# Antibody Fv design against 5-carboxymethyl-2-hydroxymuconate isomerase

Target, 5-carboxymethyl-2-hydroxymuconate isomerase from an Oceanospirillaceae bacterium: MPHCVIEISNQLSNSVTPEKLLRSVFEVHVKSGLFEPDHIKVRCTGYDHQVCGTGSDRFIHATSHIMAGRTPEQKKGLSNMIVQCLIDLGITSAAMSAQVVDLDPSYVTFSD

Starting Fv, with the heavy (HC) and light (LC) chains each numbered sequentially: VH: EVQLVESGGGLIQPGGSLRLSCAASGLTVSKYYMHWVRQAPGKGLEWVSVLGLSGDADYADSVKGRFTISRNNSKNTLYLQMNSLRAEDTAIYYCARVWNMQLSSWGQGTLVTVSS VL: DIQMTQSPSSVSASVGDRVTITCRASQGIDWGLAWYQQKPGKAPQLLIYAISSLQSGVPPRFSGSGSGTDFTLTITSLQPEDFASYYCQQIDYNMIITFGGGTKVEIK

The predicted pose of the binder on its target:
């Protein structure tokens, strides 16, 4: 933890490389100061087909799954930082959103 | 536990140069956003500089062009190179790291006095 | 850069008094607002982070509040050990930090 999953319209991959996107979102999680850097995992998956109410039919949505215990303000702040990161990458003509979700208590990890 | 120890302060004449060091333990300097903050005698806190993960830096307008923040990863040490020093640079200099979007780990500071 | 205007610059108060310190930001900030206590000859110590969250070990007589551009630190029953200077601090998404000018709290 955290695990950040980015869902992105494949049409946007010509606007930003996956490497730059993932590195930038990773750095946002570090900037937040909420996590040990070695625990941060960021990944993305693309969609070929989507419909968006804006009419552009392009989106990028990031969900960070984190351990419980952060305040609503901290979680909202991280979401805002992620969206600002996407804006700074130059992503336009797309619905952009982020959210932060507490991991269920069943979450287990191996550390070695 | 995180410990940050500043050193390299001293008395210097205007126009001189000085390099401050911040030796870190309990954290790896290259994995965190690291800051310098200063406090002139009897005055408030003033942010000086930040060093990012890729080595990019930002500076307060009052020091831009004269100060350079850097790090040495093998020594786990942050630096502040201060050139063209002025009397108004006289201050205690602190290094700090961000935790919970706040400066939560501070060193004890090192005094820089710029005086003829 | 976001400017932080802190007031008052000093306050003289008695033990048991309620003390309120304010910071106004030049533009809206979300959660990157903190309050620090600094005793003479010491490094600053974090009191409040994320506007209203109490740092571990900080007595409950300290509280933070506010939103947008207006933020407050409140001490509900001033104690002798609360004699110190207090600073608000914001950090923006580009990691630029701005402090308020500080408030010196003196026990009457």
């Amino acid at each position: 933890m955290p695990h950040c999953v980015i869902e992105i319209s494949n049409q946007l991959s010509n606007s930003v490389t996956p490497e730059k996107l993932l590195r930038s979102v990773f750095e946002v999680h570090v900037k937040s100061g909420l996590f040990e850097p070695d625990h941060i995992k960021v990944r993305c998956t693309g969609y070929d087909h989507q419909v968006c109410g804006t009419g552009s039919d392009r989106f990028i949505h990031a969900t960070s799954h984190i351990m419980a215990g952060r305040t609503p303000e901290q979680k909202k702040g991280l979401s805002n930082m992620i969206v600002q990161c996407l804006i700074d990458l130059g992503i336009t003509s797309a619905a952009m959103s982020a959210q932060v979700v507490d991991l269920d208590p069943s979450y287990v990890t191996f550390s070695d | 536990e995180v410990q940050l120890v500043e050193s390299g302060g001293g008395l210097i004449q205007p126009g001189g140069s000085l390099r401050l060091s911040c030796a870190a333990s309990g954290l790896t300097v290259s994995k965190y956003y690291m800051h310098w903050v200063r406090q002139a005698p009897g005055k408030g806190l003033e942010w000086v500089s930040v060093l990012g993960l890729s080595g990019d830096a930002d500076y307060a307008d009052s020091v831009k062009g004269r100060f350079t923040i850097s790090r040495n990863n093998s020594k786990n040490t942050l630096y502040l190179q201060m050139n063209s020093l002025r009397a108004e640079d006289t201050a205690i200099y602190y290094c700090a790291r961000v935790w919970n979007m706040q400066l939560s780990s501070w060193g004890q500071g090192t005094l820089v006095t710029v005086s003829s | 850069d976001i400017q932080m205007t802190q007031s008052p610059s000093s306050v003289s108060a008695s033990v048991g008094d309620r003390v309120t310190i304010t910071c106004r930001a030049s533009q809206g900030i979300d959660w990157g607002l903190a309050w620090y206590q600094q005793k003479p000859g010491k490094a600053p110590q974090l009191l409040i982070y994320a506007i209203s969250s109490l740092q571990s070990g900080v007595p409950p007589r300290f509280s933070g509040s506010g939103s947008g551009t207006d933020f407050t630190l409140t001490i509900t029953s001033l104690q002798p050990e609360d004699f110190a200077s207090y600073y608000c601090q914001q950090i923006d998404y580009n990691m630029i930090i701005t402090f308020g000018g500080g408030t010196k709290v003196e026990i009457k």

All structures and effects described here come from a prediction model and may differ from real binding.

Variant 1. HC Y32F, HC L53F and HC N100D together are predicted to impair binding severely. In the starting sequence, HC Y32 in CDR-H1 hydrogen bonds to target E36 and rests against P37, HC L53 in CDR-H2 meets target V30, and HC N100 in CDR-H3 pairs its backbone with target G33. The variant cannot be placed reliably on the target. Losing a hydroxyl, adding bulk or adding a negative charge could each be responsible.

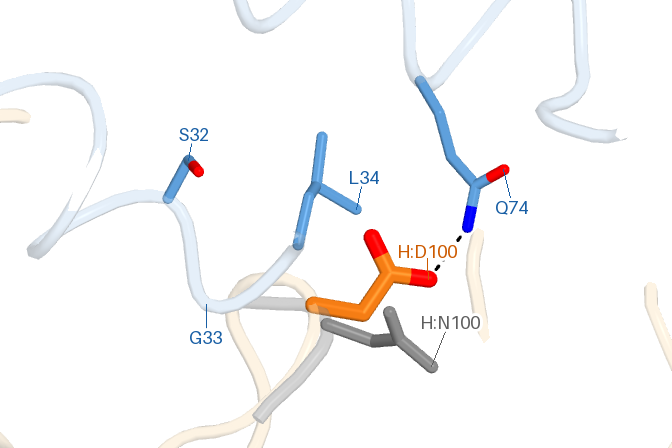
HC N100D near target S32, G33, L34 and Q74, with the old side chain in gray, the new one in orange and target residues in blue. Here and below, any dashes link polar atoms that lie close in one sampled model; the text follows the consensus of the predictions, so the two can differ.

Variant 2. With HC W99L, HC N100F and LC W31F, the Fv is much less likely to bind, by the model. HC W99 in CDR-H3 normally lies against the target loop at G33, F35 and E36, beside the HC N100 backbone bond. LC W31 in CDR-L1 covers target S32, E73, G77 and M81 and hydrogen bonds to the G77 backbone. No dependable pose emerges. Shrinking both tryptophans plausibly removes too much contact surface, though no single mutation can be blamed.

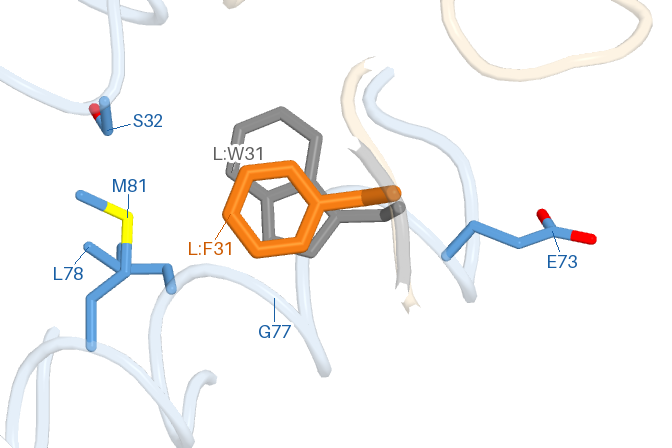
LC W31F with target S32, E73, G77, L78 and M81.

Variant 3. LC D30Y is predicted to improve binding. The CDR-L1 aspartate hydrogen bonds to target N80. Tyrosine bonds to N80 through its backbone and also lies along N80 and Q84 on the target helix, while LC Y93 loses contact with target M81. The longer, uncharged side chain probably makes better use of this helix face. This variant becomes the parent sequence, on which further mutations are made.

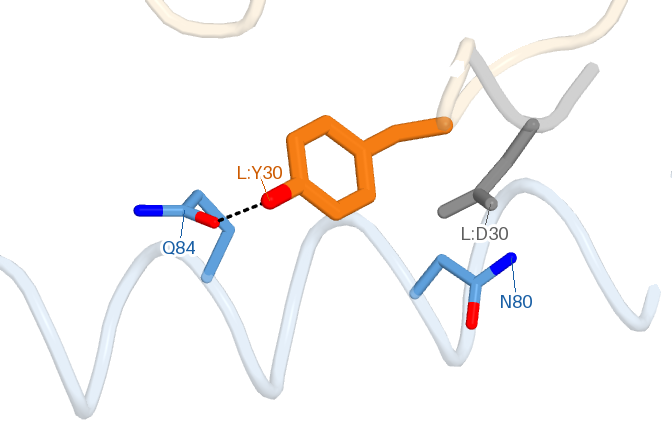
LC D30Y with target N80 and Q84, the old binder laid onto the new pose.

Variant 4. LC A50G is expected to hurt. The CDR-L2 alanine grazes target E73 and Q74, and glycine keeps only the faint E73 contact. Even a methyl group may be useful filling here, or glycine may loosen the loop.

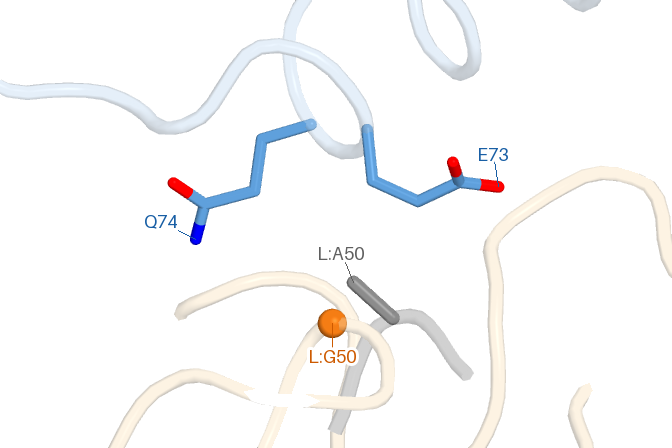
LC A50G beside target E73 and Q74.

Variant 5. HC Y32Q gives what is expected to be a weaker binder. The hydrogen bond to target E36 and the packing against P37 both disappear, with no lasting contact in their place. Glutamine can form hydrogen bonds too, so the loss suggests that the tyrosine ring matters, offering proline a flat face and holding the hydroxyl in position.

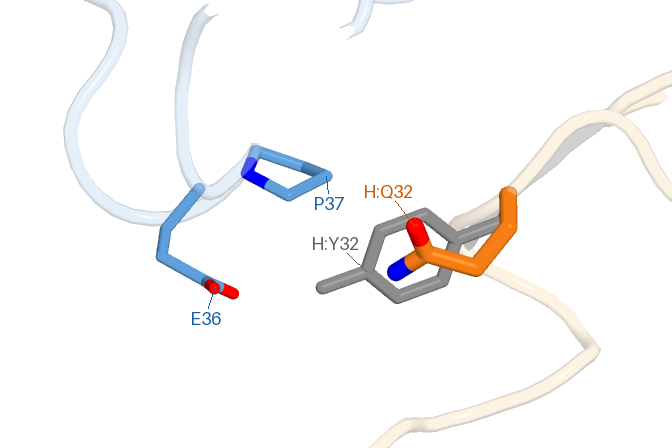
HC Y32Q with target E36 and P37.

Variant 6. LC Y49S is predicted to be harmful. Although it is a framework residue, this tyrosine leans on target Q74. Serine keeps a hydroxyl but appears too short to reach the target.

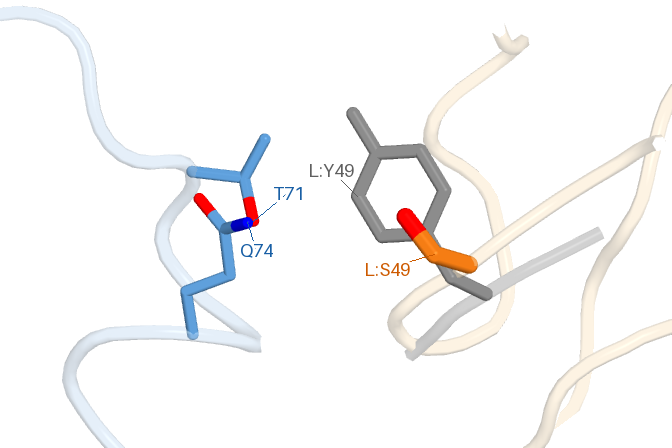
LC Y49S with target T71 and Q74.

Variant 7. Combining HC L53R, HC Q102G and LC S53G makes the Fv more likely to bind, by the model. The arginine keeps the contact with target V30 and adds a salt bridge to E27 on the same helix. HC 102 in CDR-H3 has no persistent target contact before or after, and LC 53 in CDR-L2 gives up a marginal one with target T71. Elsewhere, HC Y33 reaches target E27, HC N100 bonds to Q74 and LC A50 settles against E73, while HC K31 leaves P37 and LC Y30 stops packing against N80. The contribution of each mutation is unclear from this comparison, and all three enter the parent sequence.

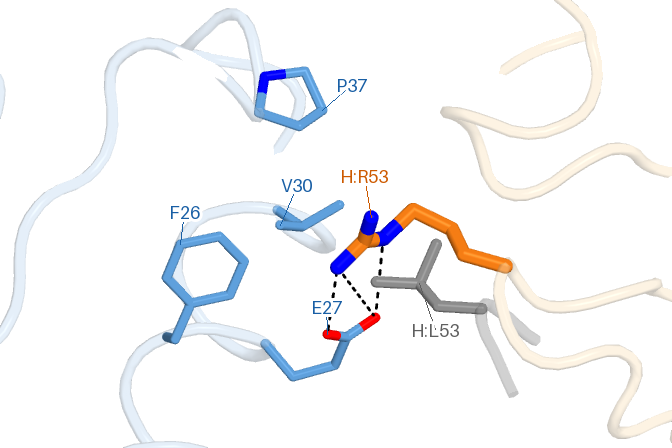
HC L53R with target F26, E27, V30 and P37.

Variant 8. Reverting one of them, with HC R53L, is predicted to be harmless, leaving binding about the same. Leucine still meets target V30, but the salt bridge goes, as do the hydrogen bond and packing between HC Y33 and target E27. HC K31 regains target P37, which may compensate. The gain in variant 7 may therefore owe more to one or both glycines. The parent sequence keeps arginine.

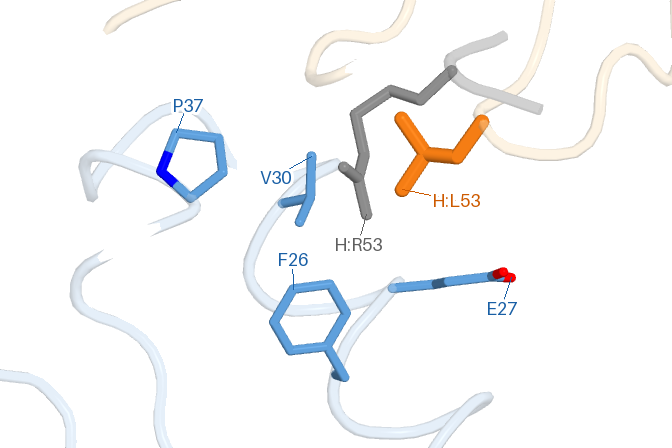
HC R53L with target F26, E27, V30 and P37.

Variant 9. HC R53L, LC Y30D and LC W31F together are expected to hurt. The HC contacts with target E27 are again lost. LC Y30 lies against target M81 and Q84, whereas aspartate only brushes G77 and N80. At LC 31, phenylalanine keeps target M81 and picks up Q84, but gives up K31 and S32. Undoing variant 3 could account for the decline, so the cost of the smaller ring is uncertain.

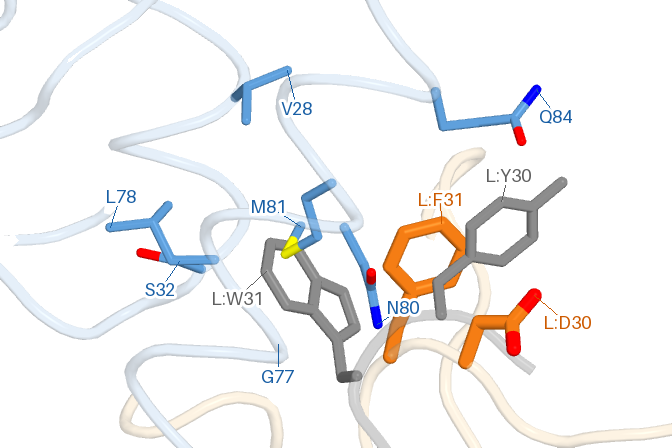
LC W31F and LC Y30D with target V28, S32, G77, L78, N80, M81 and Q84.

Variant 10. LC Y93P is expected to make a stronger binder. The CDR-L3 tyrosine spreads over target V28, M81, Q84, C85 and D88, yet proline retains only the backbone hydrogen bond to target K31. LC Y49 gains a hydrogen bond to target T71 and contact with E73, while HC W99 loses E36 and HC M101 loses S32 and Q74. The contacts alone do not explain the gain, though proline may stiffen the loop in a suitable shape. It joins the parent sequence.

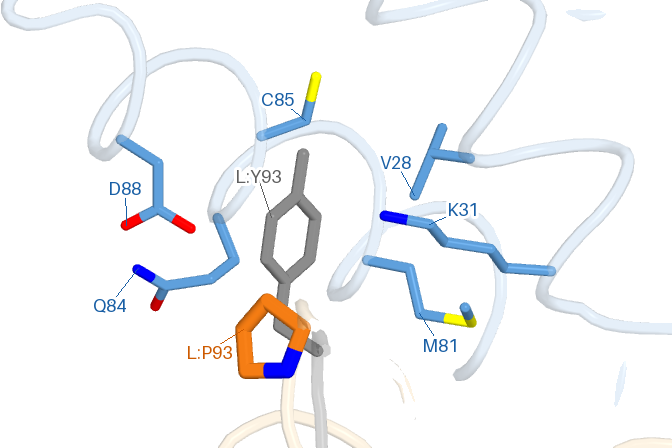
LC Y93P with target V28, K31, M81, Q84, C85 and D88.

Variant 11. LC G53D is predicted to impair binding sharply. Glycine only skims target E73, whereas aspartate touches and hydrogen bonds to T71. However, LC Y49 loses both T71 and E73, and HC N100 loses its bond to Q74. Added HC M101 contacts with target S32, Q74 and L78 do not make up for this. The new side chain seems to displace a better arrangement, and its charge may be unwelcome near target E73.

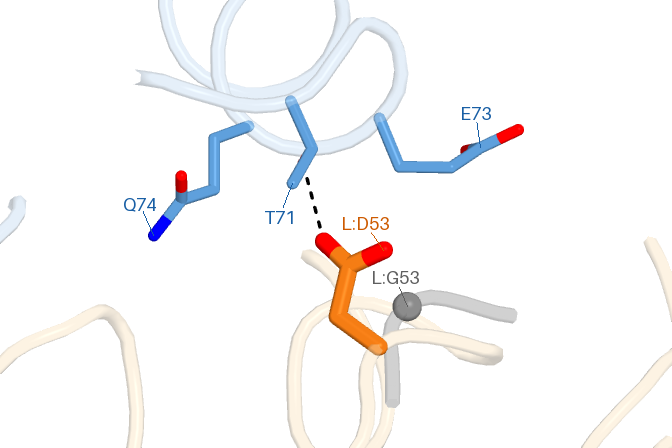
LC G53D with target T71, E73 and Q74.

Variant 12. HC N100F leaves the Fv less likely to bind, by the model. The backbone bond to target G33 survives, but the hydrogen bond to Q74 is exchanged for packing against L34 and R70. HC M101 also gains target S32, Q74 and L78. Despite the added contact, a large ring may be awkward at this partly polar spot.

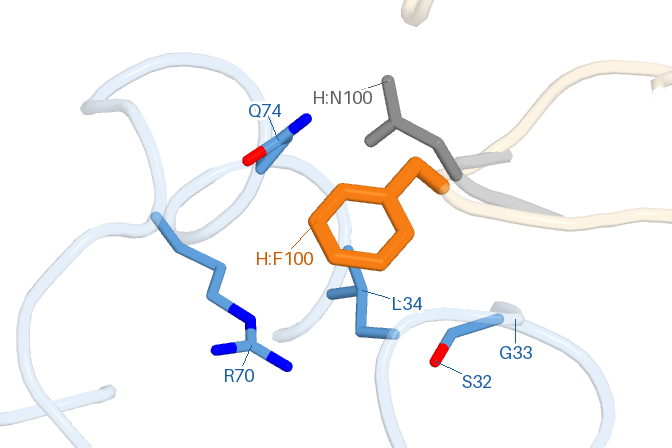
HC N100F with target S32, G33, L34, R70 and Q74.

Variant 13. LC Y30W is predicted to be harmful. Tryptophan adds target M81 to the Q84 contact that tyrosine makes, but LC Y49 comes away from target E73. The broader ring may shift the light chain, although the contacts give no firm explanation.

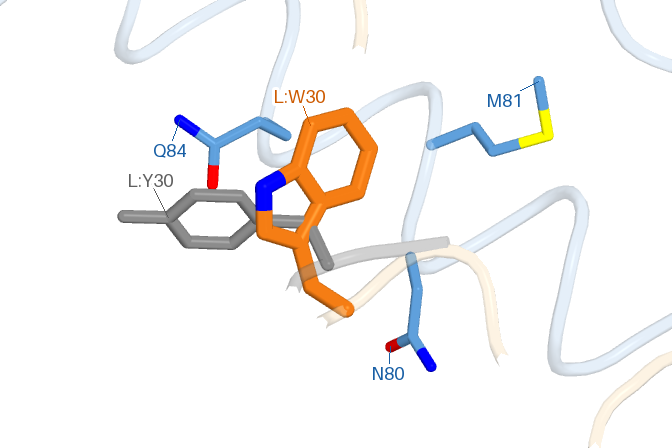
LC Y30W with target N80, M81 and Q84.

Variant 14. HC R53L, now in the parent sequence containing LC P93, is expected to weaken binding. As before, target V30 stays covered while the salt bridge and the HC Y33 packing against E27 are lost. This time LC Y49 also loses target E73, although HC K31 gains packing against P37 and D38 and HC M101 regains S32. Set beside variant 8, this suggests that the value of the arginine depends on the rest of the interface.

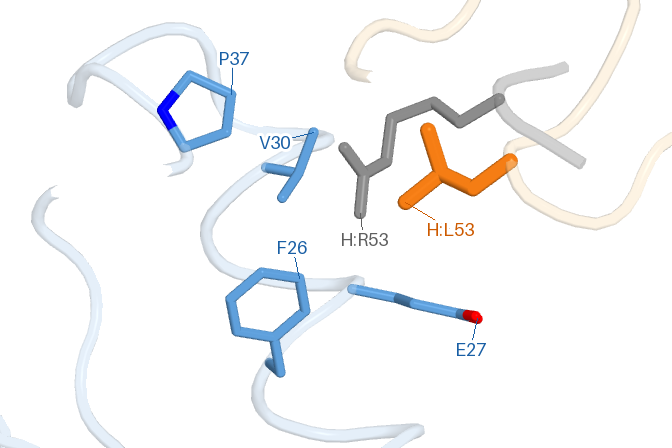
HC R53L in the LC P93 background, with target F26, E27, V30 and P37.

Variant 15. LC Y30R is expected to help. Where tyrosine simply rests against target Q84, arginine hydrogen bonds to both its side chain and its backbone, forms a salt bridge with D88, and bonds to N80 through its own backbone. HC M101 also gains target S32, Q74 and L78. A long, positive hydrogen-bond donor seems to match this polar, acidic stretch of helix better than a ring or a short acid. The mutation is carried into the parent sequence.

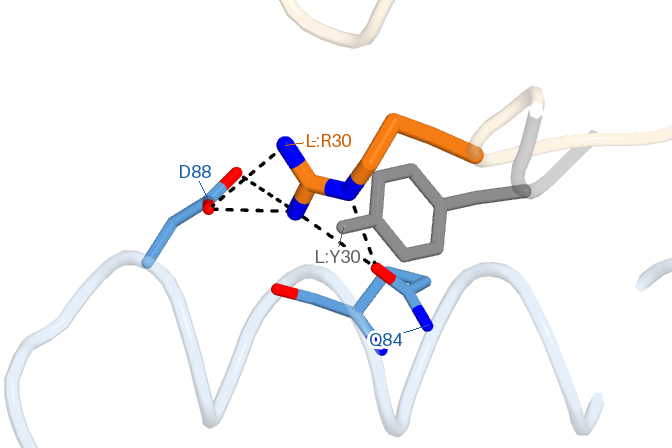
LC Y30R with target Q84 and D88.

Variant 16. With LC Y49R, the Fv is expected to be a far weaker binder. Tyrosine hydrogen bonds to target T71 and lies across E73 and Q74. Arginine touches and bonds to Q74 alone, forming no salt bridge with the nearby E73. Together with variant 6, this points to a need for the ring's shape and reach.

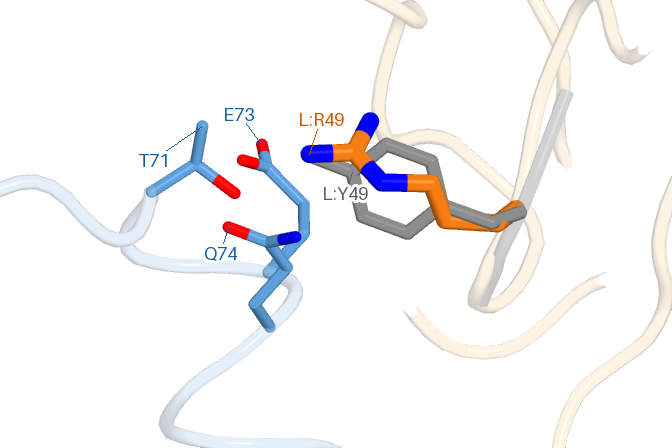
LC Y49R with target T71, E73 and Q74.

Variant 17. HC N100G is predicted to make little difference. The hydrogen bond to target Q74 is lost, while the backbone pairing with G33 remains. The main chain thus appears to do the useful work, and the penalty in variant 12 more likely reflects bulk than the missing Q74 bond. The parent sequence keeps asparagine.

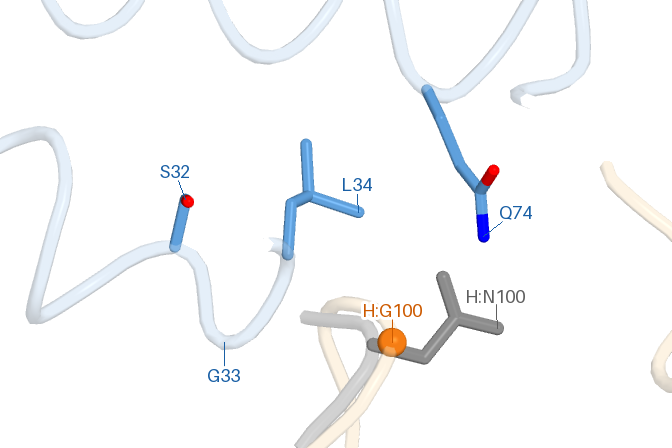
HC N100G with target S32, G33, L34 and Q74.

Variant 18. LC G53R is predicted to be very harmful. Glycine sits at the edge of target E73, and with arginine there the model finds no convincing pose. Since both charges fare badly at this position, limited room or a need for glycine's flexibility is a likelier cause than the sign of the charge.

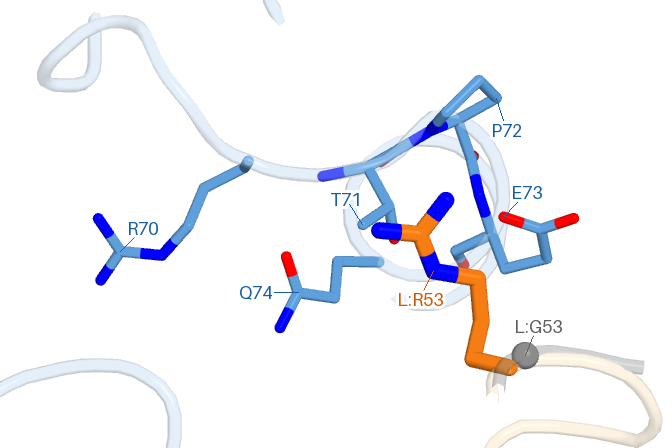
LC G53R with target R70, T71, P72, E73 and Q74, the variant laid onto the earlier design's pose.

The best design is variant 15, which carries HC L53R, HC Q102G, LC D30R, LC S53G and LC Y93P. Its interface is modelled with confidence, and it is predicted to bind far better than the starting Fv.

Final sequence: VH: EVQLVESGGGLIQPGGSLRLSCAASGLTVSKYYMHWVRQAPGKGLEWVSVLGRSGDADYADSVKGRFTISRNNSKNTLYLQMNSLRAEDTAIYYCARVWNMGLSSWGQGTLVTVSS VL: DIQMTQSPSSVSASVGDRVTITCRASQGIRWGLAWYQQKPGKAPQLLIYAISGLQSGVPPRFSGSGSGTDFTLTITSLQPEDFASYYCQQIDPNMIITFGGGTKVEIK

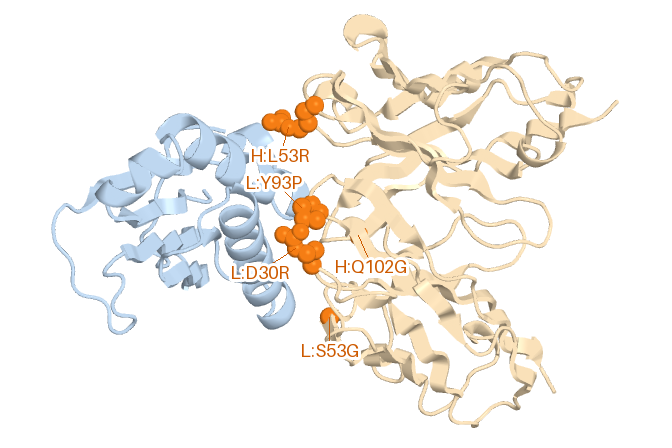
The final complex, with the target in pale blue, the binder in pale orange and side chains that differ from the start as orange spheres.

For this target, the predictions favor a core of backbone hydrogen bonds and nonpolar packing, with salt bridges around it. In CDR-H3, the backbones of HC N100 and M101 pair with target G33 and S32, and the methionine fills the space by L34, Q74, G77 and L78. HC W99 covers target G33 and F35, and LC W31 covers V28, K31, M81 and Q84. Both tryptophans look worth keeping, though neither is tested alone. Tyrosine is favored at HC 32, against target E36 and P37, and at LC 49, against T71, E73 and Q74.

Arginine is favored at LC 30, facing target Q84 and D88, and less consistently at HC 53, facing E27 and V30. Compact residues suit the other sites: proline at LC 93, alanine at LC 50, glycine at LC 53, and asparagine or glycine at HC 100. The predictions argue against replacing the tyrosines at HC 32 and LC 49 with polar, nonaromatic residues, putting either charge at LC 53, placing a bulky ring at HC 100, or using aspartate or tryptophan at LC 30.